Interviewer: The target is an SCO4402 family protein from the Brucella/Ochrobactrum group: MINNDLKYPSMREELLRSLLELSDPEYQRNKWLPENSSNGVPESNLDYSVHFLFDDTSLSTSPEKCIGWFLKDECEAKLVFEVSQRLSDIFMKYGTELEDRDYIQLPEWVDVVRKAKFAYDAIK

The starting nanobody is: QVQLVESGGGLVQPGGRLRLSCAASGFILIFKIMQWYRQSPGTERELVAAISGVPGTTDYGDSVKGRFTISRDNAKTTVYLEMNSLKPEDTATYYCSASLRRRKYWGRGTQVTVSS

Predicted starting complex, target first:
């Protein structure tokens, strides 16, 4: 299945944005944190990815339902699901309402970054 | 699609009790902060009770402490508000809400009327 045959290709663009941001610790430090923004207003935040993965789509519960919509196959579905599971592990341990700076400093955050990078490279 | 559906409202006499339910679908409930709000005509919505997803900490508005109890059943994806010792001033539309990372979802509300 190629990208232009997918039912919702704009959602695939949103997925790729989420994965790219989650995969890039320097981007997170520079663009998510107000203290590092040139104007004090961050350009993005963790919430974008969390809402996309957990609320706006079934990627964190039933990713196979997205095949044909904005995912091509079960491989992509599994890779994105693993990203959501690493976030879920963090949320179970630390809660969901820490500041972004606190999440990106966690030792477990490296697992989110690694899984997001792997998924991004496979889906791009 | 995320949905919250309240039930269990109705007419009850002062001193009575009711149990409200909020059935949730379309998301993972354990990660949500779940809240009950109420609103009478001409007023702002007032927080009644809240329960966090992890570790499940509860909080209550001053006017309902000791009378109302919020709880959640993550396996049934349902949140409850047990209301005891009801007073006429508890008359309102009660709304369930769910929030995660500064995004909030609302139910349609259920009416509670406390009157003789």
């Amino acid at each position: 299945m190629i990208n232009n045959d997918l039912k919702y290709p704009s959602m695939r663009e949103e997925l790729l944005r989420s994965l790219l941001e989650l995969s890039d610790p320097e981007y997170q430090r520079n663009k998510w944190l107000p203290e590092n923004s040139s104007n004090g207003v961050p350009e993005s935040n963790l919430d974008y990815s969390v809402h996309f993965l957990f609320d706006d789509t079934s990627l964190s519960t039933s990713p196979e339902k997205c095949i044909g919509w904005f995912l091509k196959d079960e491989c992509e579905a599994k890779l994105v699901f693993e990203v959501s599971q690493r976030l879920s592990d963090i949320f179970m341990k630390y809660g969901t309402e820490l500041e972004d700076r606190d999440y990106i400093q966690l030792p477990e955050w490296v697992d989110v970054v690694r899984k997001a990078k792997f998924a991004y490279d496979a889906i791009k | 699609q995320v949905q919250l559906v309240e039930s269990g409202g109705g007419l009850v006499q002062p001193g009575g009790r009711l149990r409200l339910s909020c059935a949730a679908s379309g998301f993972i409930l354990i990660f949500k902060i779940m809240q009950w709000y109420r609103q009478s005509p001409g007023t702002e919505r007032e927080l009644v009770a809240a329960i966090s997803g992890v570790p499940g900490t509860t909080d209550y508005g001053d006017s309902v402490k000791g009378r109302f109890t919020i709880s959640r059943d993550n396996a049934k994806t349902t949140v409850y508000l047990e209301m005891n010792s009801l007073k006429p001033e508890d008359t309102a539309t009660y709304y369930c809400s769910a929030s995660l990372r500064r995004r909030k979802y609302w139910g349609r509300g259920t009416q509670v009327t406390v009157s003789s």

How does it sit?

Designer: With each chain numbered sequentially, the binder's CDR1 sets Phe31 in a largely hydrophobic patch around target Phe54, Phe91 and Met92. In CDR3, Leu100 meets target Val50, while Arg101, Arg102 and Arg103 form salt bridges with target aspartates. All structures and outcomes here come from computer prediction, and none is measured.

Interviewer: That is our working design, the baseline for comparison. What happens with F31V, V54L and L100V?

Designer: Phe31 occupies that patch, Val54 rests against target Met92, and Leu100 meets target Val50 and Thr96. Predicted affinity falls sharply. The variant cannot be placed reliably, perhaps because the smaller valines leave gaps, though the edits' effects cannot be separated.

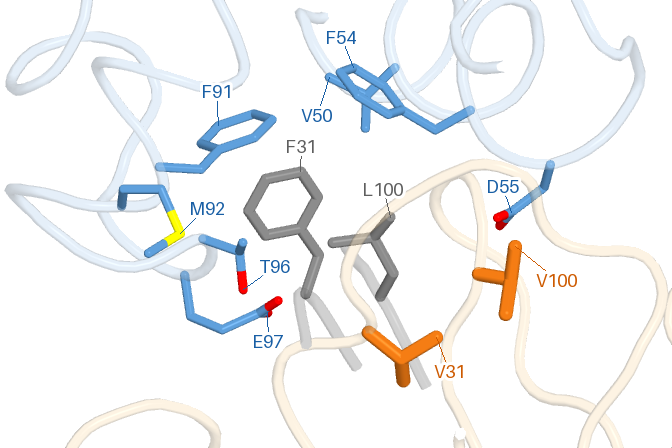
F31V and L100V overlaid on the earlier pose near target Val50, Phe54 and Met92, with old side chains gray, new ones orange and target residues blue. Throughout, dashed lines are the polar contacts of just the one model drawn; only those that persist from model to model count as bonds in the text.

Interviewer: And I28E with R103M?

Designer: Ile28 lies against target Phe54 and Thr61, while Arg103 contacts target His51 and pairs with Asp56. Computed binding goes down a long way, and no dependable pose emerges. Putting charge beside an aromatic ring and removing a salt bridge could both contribute.

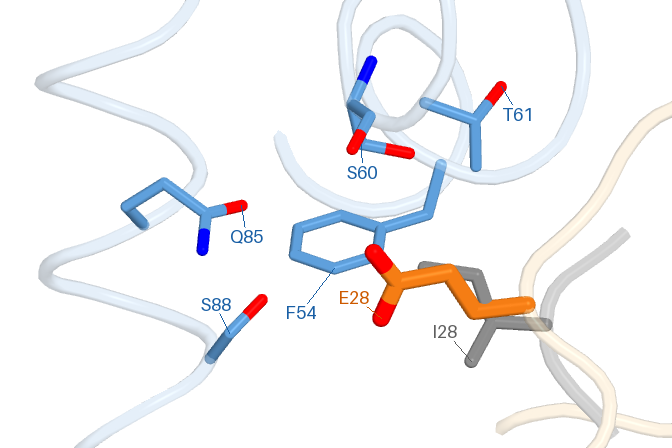
I28E near target Phe54, Ser60 and Thr61.

Interviewer: How about F27Y, F31P and L100I?

Designer: Phe27 grazes target Phe54 and Asp55, with Phe31 and Leu100 in their hydrophobic sites. Predicted binding is greatly reduced. Tyr27 makes no lasting contact, Pro31 only skims the patch, and Ile100 keeps just target Thr96. Proline probably cannot replace the ring and may distort the loop.

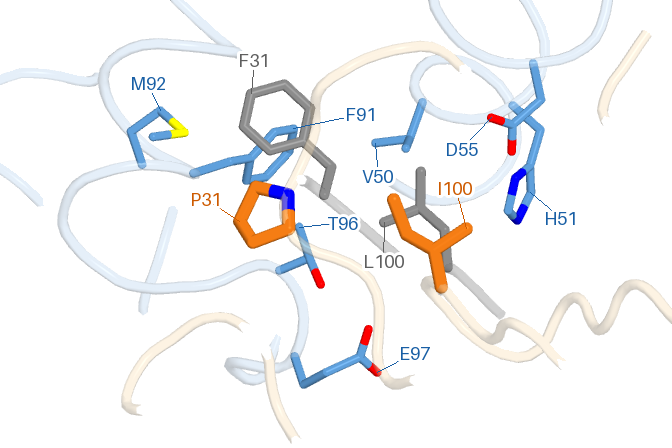
L100I and F31P near target Val50, Phe91, Met92 and Thr96.

Interviewer: What do G53Q and S99T do?

Designer: Neither original residue consistently touches the target. Predicted affinity falls. Gln53 brushes target Thr96 and Thr99 stays out of contact, so the interface does not explain the loss.

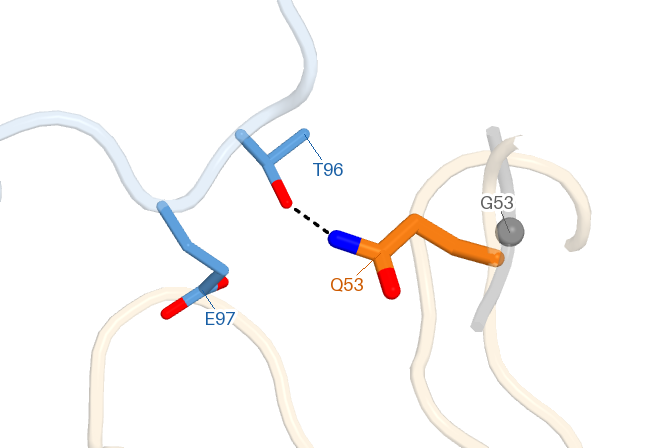
G53Q near target Thr96 and Glu97.

Interviewer: Suppose the edits are F27L and F31L?

Designer: Phe27 is peripheral, whereas Phe31 spans target Phe54, Ser88, Phe91, Met92 and Thr96. Computed binding goes down. Leu27 is disengaged, and Leu31 reaches only target Phe54, suggesting that the patch needs breadth as well as hydrophobicity.

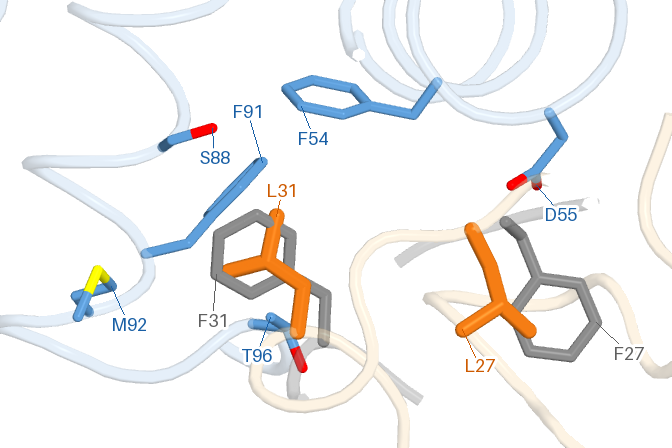
F31L and F27L near target Phe54, Asp55, Phe91 and Met92.

Interviewer: What about I30V and V54L?

Designer: Ile30 and Val54 both lean on target Met92. Predicted binding is essentially unchanged, so the working design stays. Leu54 keeps the contact and Val30 loosens it, so this edge may tolerate modest changes in size.

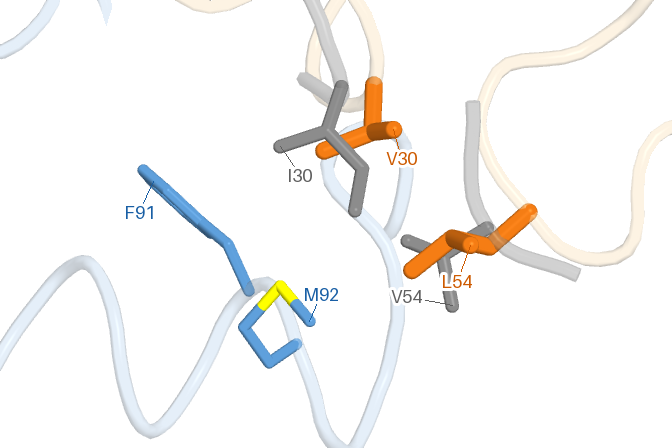
V54L and I30V near target Phe91 and Met92.

Interviewer: How does a trial of I28L and I33R go?

Designer: Ile28 contacts target Phe54 and Thr61, and Ile33 lies along target Glu97. There is a large fall in predicted affinity, with the binder's placement left uncertain. Arginine might seem suited to a nearby glutamate, but its bulk, or leucine's different branching, may disturb CDR1.

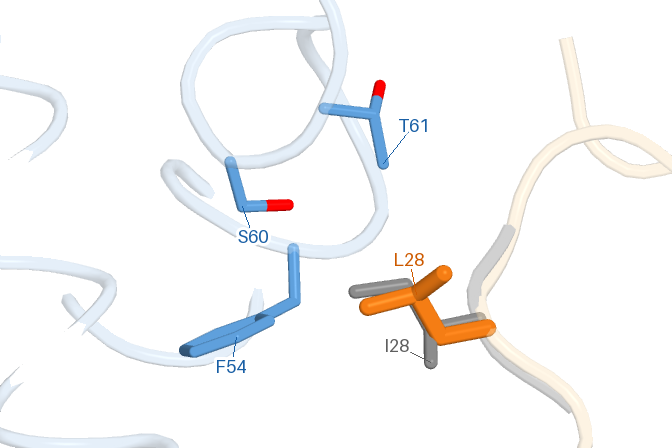
I28L overlaid on the earlier pose near target Phe54, Ser60 and Thr61.

Interviewer: And K32Y with L100I?

Designer: Lys32 forms a salt bridge with target Asp55. Leu100 contacts target Val50 and Thr96, and its backbone hydrogen-bonds to His51. Predicted binding is improved, and both edits enter the working design. Tyr32 lies against target Asp55, hydrogen-bonding to it and to the backbone of target Phe54, while Ile100 preserves leucine's contacts. Phe31 gains a backbone bond to target Thr96, though Val54 leaves target Met92. Tyrosine's combination of ring and hydroxyl plausibly helps, but neither edit is tested alone.

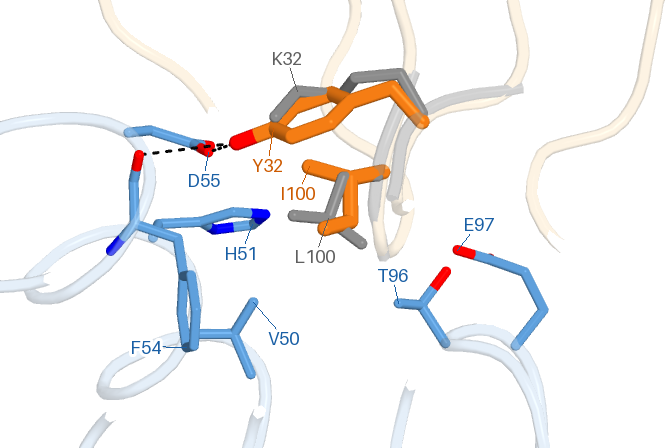
L100I and K32Y near target Val50, His51, Phe54 and Asp55.

Interviewer: From there, what about I100T and R101K?

Designer: Ile100 sits against target Val50 and Thr96. Arg101 pairs with target Asp47 and Asp100 and bonds to the backbones of target Thr96 and Leu98. Computed binding goes down steeply, leaving no trustworthy pose. Lysine keeps the charge but probably cannot reproduce arginine's spread of hydrogen bonds, and threonine brings polarity to a hydrophobic contact.

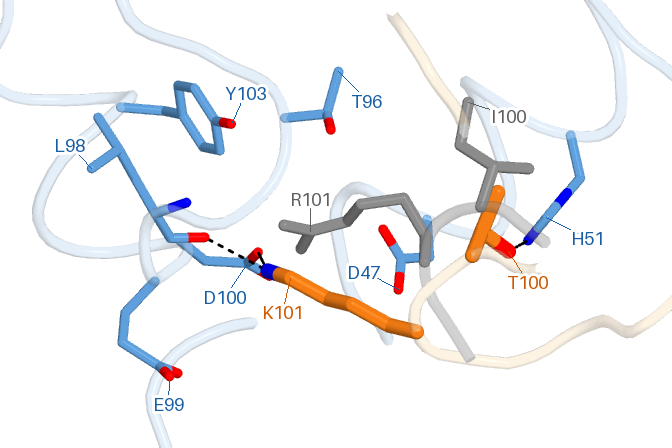
R101K and I100T near target Asp47, Thr96, Leu98 and Asp100.

Interviewer: What follows from I100V and Y105V?

Designer: Ile100 reaches target Val50, and Tyr105 both rests on and hydrogen-bonds to target Asp55. Predicted affinity falls heavily. Val100 no longer reaches that valine, Val105 loses touch with the target, and Tyr32 loses its bond to target Phe54. Both replacements may simply be too short.

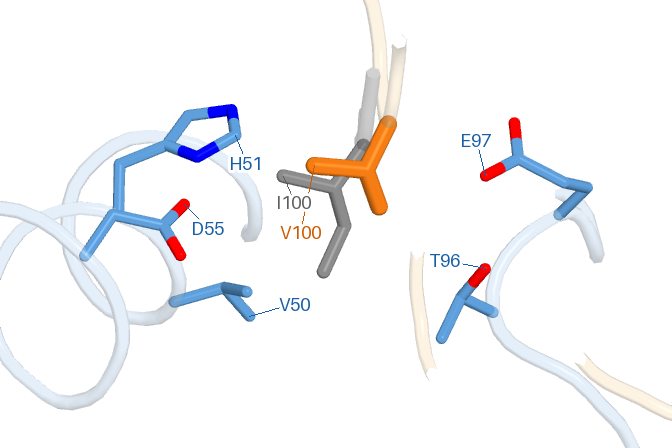
I100V near target Val50, His51 and Thr96.

Interviewer: And I33T with I100L?

Designer: Ile33 touches target Glu97, and Ile100 touches target Val50 and Thr96. Predicted binding is strongly reduced. Thr33 makes no stable contact. Leu100 keeps its partners and also presses against target His51, but Tyr32 loses its bond to target Phe54, and Arg101 loses contacts with target Val50 and His51. Leucine may shift its neighbours, although the threonine could contribute.

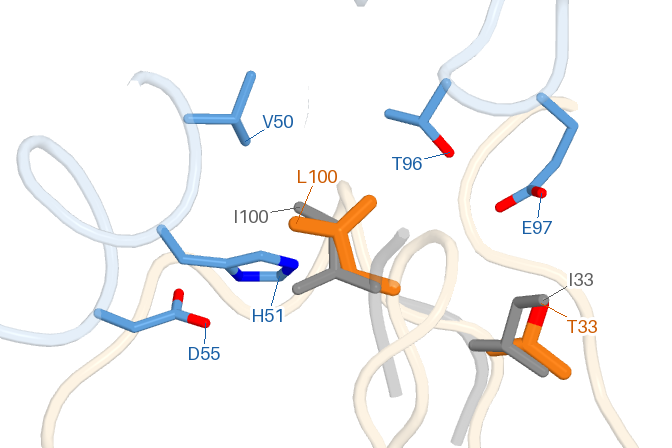
I100L and I33T near target Val50, His51 and Glu97.

Interviewer: How do Y32R and R103S fare?

Designer: Tyr32 engages target Phe54 and Asp55, and Arg103 engages target His51 and Asp56. Computed binding goes far down. With no reliable pose, I can only infer that losing the ring, the salt bridge or both is costly.

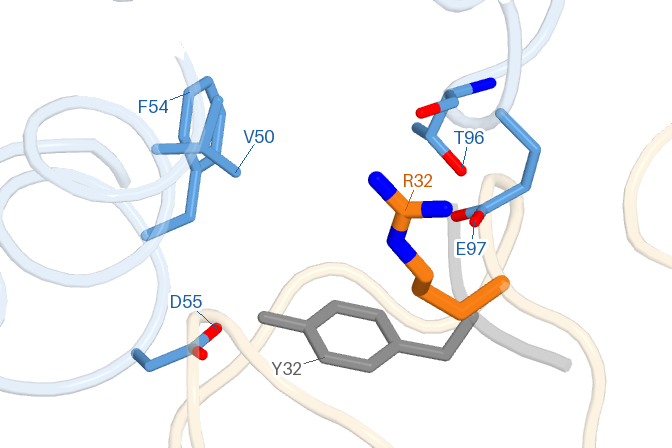
Y32R overlaid on the earlier pose near target Phe54 and Asp55.

Interviewer: What about R101K with R103T?

Designer: Between them, these arginines pair with target Asp47, Asp100 and Asp56. Predicted affinity falls sharply, and the binding mode is unresolved. Both variants containing Lys101 suffer, which fits a need for arginine's flat, branched tip, but each carries another edit.

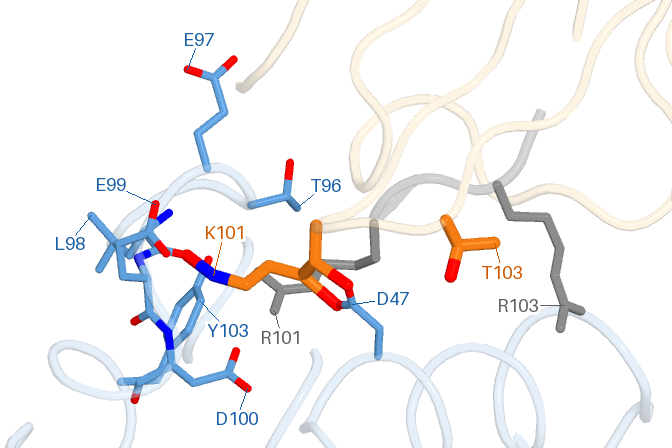
R101K and R103T with target Asp47, Thr96, Leu98 and Asp100.

Interviewer: What happens with S52R, G53Q and K104Q?

Designer: None of the original residues holds a contact with the target. Computed binding goes up, and all three edits are carried forward. Arg52 lies along target Glu97 and forms a salt bridge, while Gln53 and Gln104 stay unengaged. Elsewhere, Val54 picks up target Tyr94, Val2 leaves target Asp55, and Arg101 loses its backbone bond to target Glu97. The new charge pair is a plausible reason, though unproven.

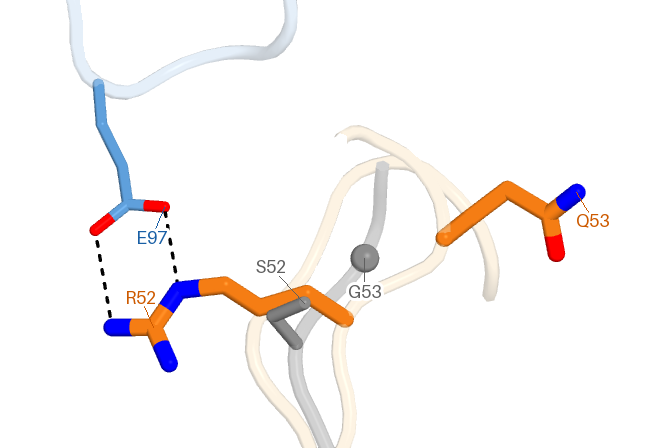
S52R and G53Q near target Glu97.

Interviewer: And I33T with P55E?

Designer: Ile33 contacts target Glu97, and Pro55 has no regular partner. Predicted affinity rises, making this the working design. Neither new residue engages the target, but Gln53 now settles against target Gly95 and bonds to the backbone of target Thr96. Arg52 releases target Glu97, Val54 leaves target Tyr94, and Val2 regains target Asp55. The benefit may be indirect, through a rearranged CDR2. I33T also appears in an earlier loss, so the accompanying residues seem to matter.

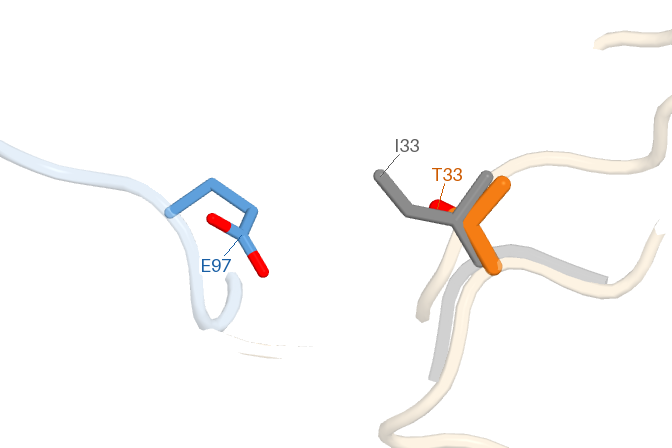
I33T near target Glu97.

Interviewer: What do Q53G and Q104K do?

Designer: Gln53 lies across target Gly95, Thr96 and Glu97, hydrogen-bonding to the threonine, while Gln104 has no target partner. Predicted binding is greatly reduced. Neither Gly53 nor Lys104 holds a contact, so losing Gln53 is the likelier cause. Its value appears to depend on context, since it only brushes the target in the earlier trial with S99T.

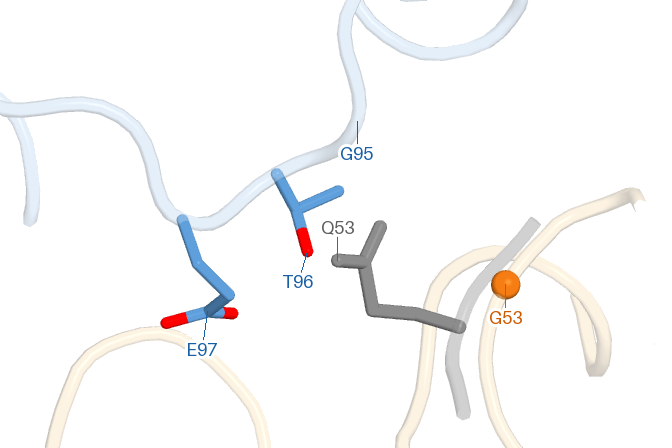
Q53G near target Gly95, Thr96 and Glu97.

Interviewer: How about Y32R and Y105P?

Designer: Both tyrosines lie against target Asp55 and hydrogen-bond to it. Computed binding goes down steeply. Arg32 and Arg103 both form salt bridges with that aspartate, while Pro105 is disengaged. Added charge pairing apparently cannot make up for the tyrosines, although proline may also strain CDR3.

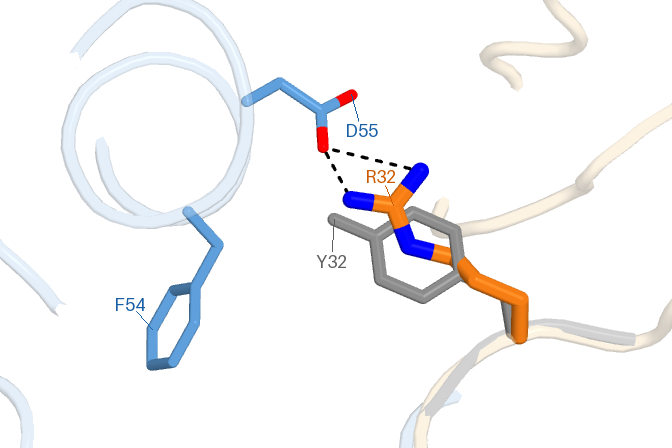
Y32R near target Phe54 and Asp55.

Interviewer: And F31N with Y32N?

Designer: Phe31 covers the hydrophobic patch, and Tyr32 bonds to target Phe54 and Asp55. Predicted affinity falls a long way, with no convincing placement. Asparagines can hydrogen-bond, but are probably too small and polar to stand in for these rings.

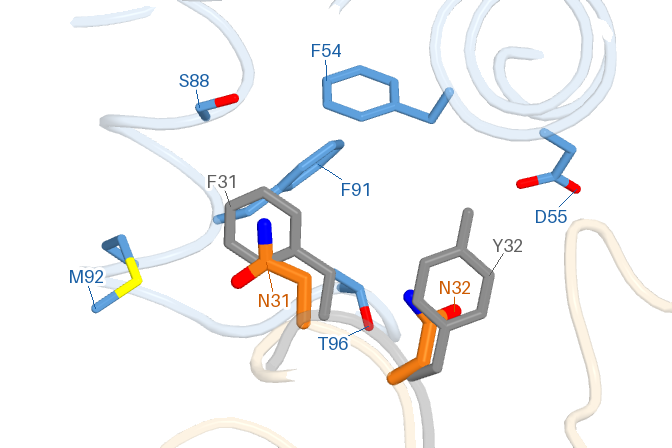
F31N and Y32N overlaid on the earlier pose near target Phe54, Asp55, Phe91 and Met92.

Interviewer: Which design is best overall?

Designer: The one carrying K32Y, I33T, S52R, G53Q, P55E, L100I and K104Q. Its predicted binding is greatly improved over the start, and its interface is modelled with confidence. Its sequence is: QVQLVESGGGLVQPGGRLRLSCAASGFILIFYTMQWYRQSPGTERELVAAIRQVEGTTDYGDSVKGRFTISRDNAKTTVYLEMNSLKPEDTATYYCSASIRRRQYWGRGTQVTVSS

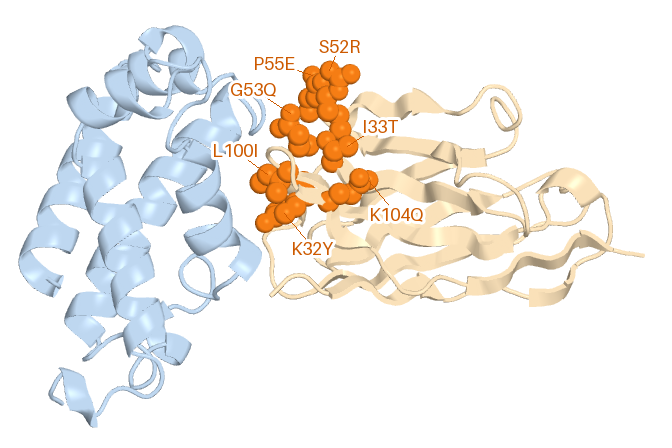
The whole final complex, with the target pale blue, the binder pale orange and side chains that differ from the start as orange spheres.

Interviewer: So what does this target want from a binder?

Designer: The predictions favor a broad aromatic ring at binder position 31 for the patch around target Phe54, Phe91 and Met92, flanked by hydrophobic Ile28 and Ile30. They favor tyrosines at 32 and 105 around target Asp55, and isoleucine at 100 against target Val50 and Thr96. Arginines at 101 to 103 meet target Asp47, Asp56 and Asp100, with Arg101 also bonding to the target's backbone. Glutamine at 53 suits the target's Gly95 to Glu97 loop when its neighbours let it reach.

Because the edits come in groups, these preferences are inferences. They argue against shrinking the aromatic side chains, putting proline in their place, making position 100 smaller or polar, and replacing Arg101 or Arg103. Although the site is acidic, the predictions favor side chains that match its shape and hydrogen bonds over positive charge alone.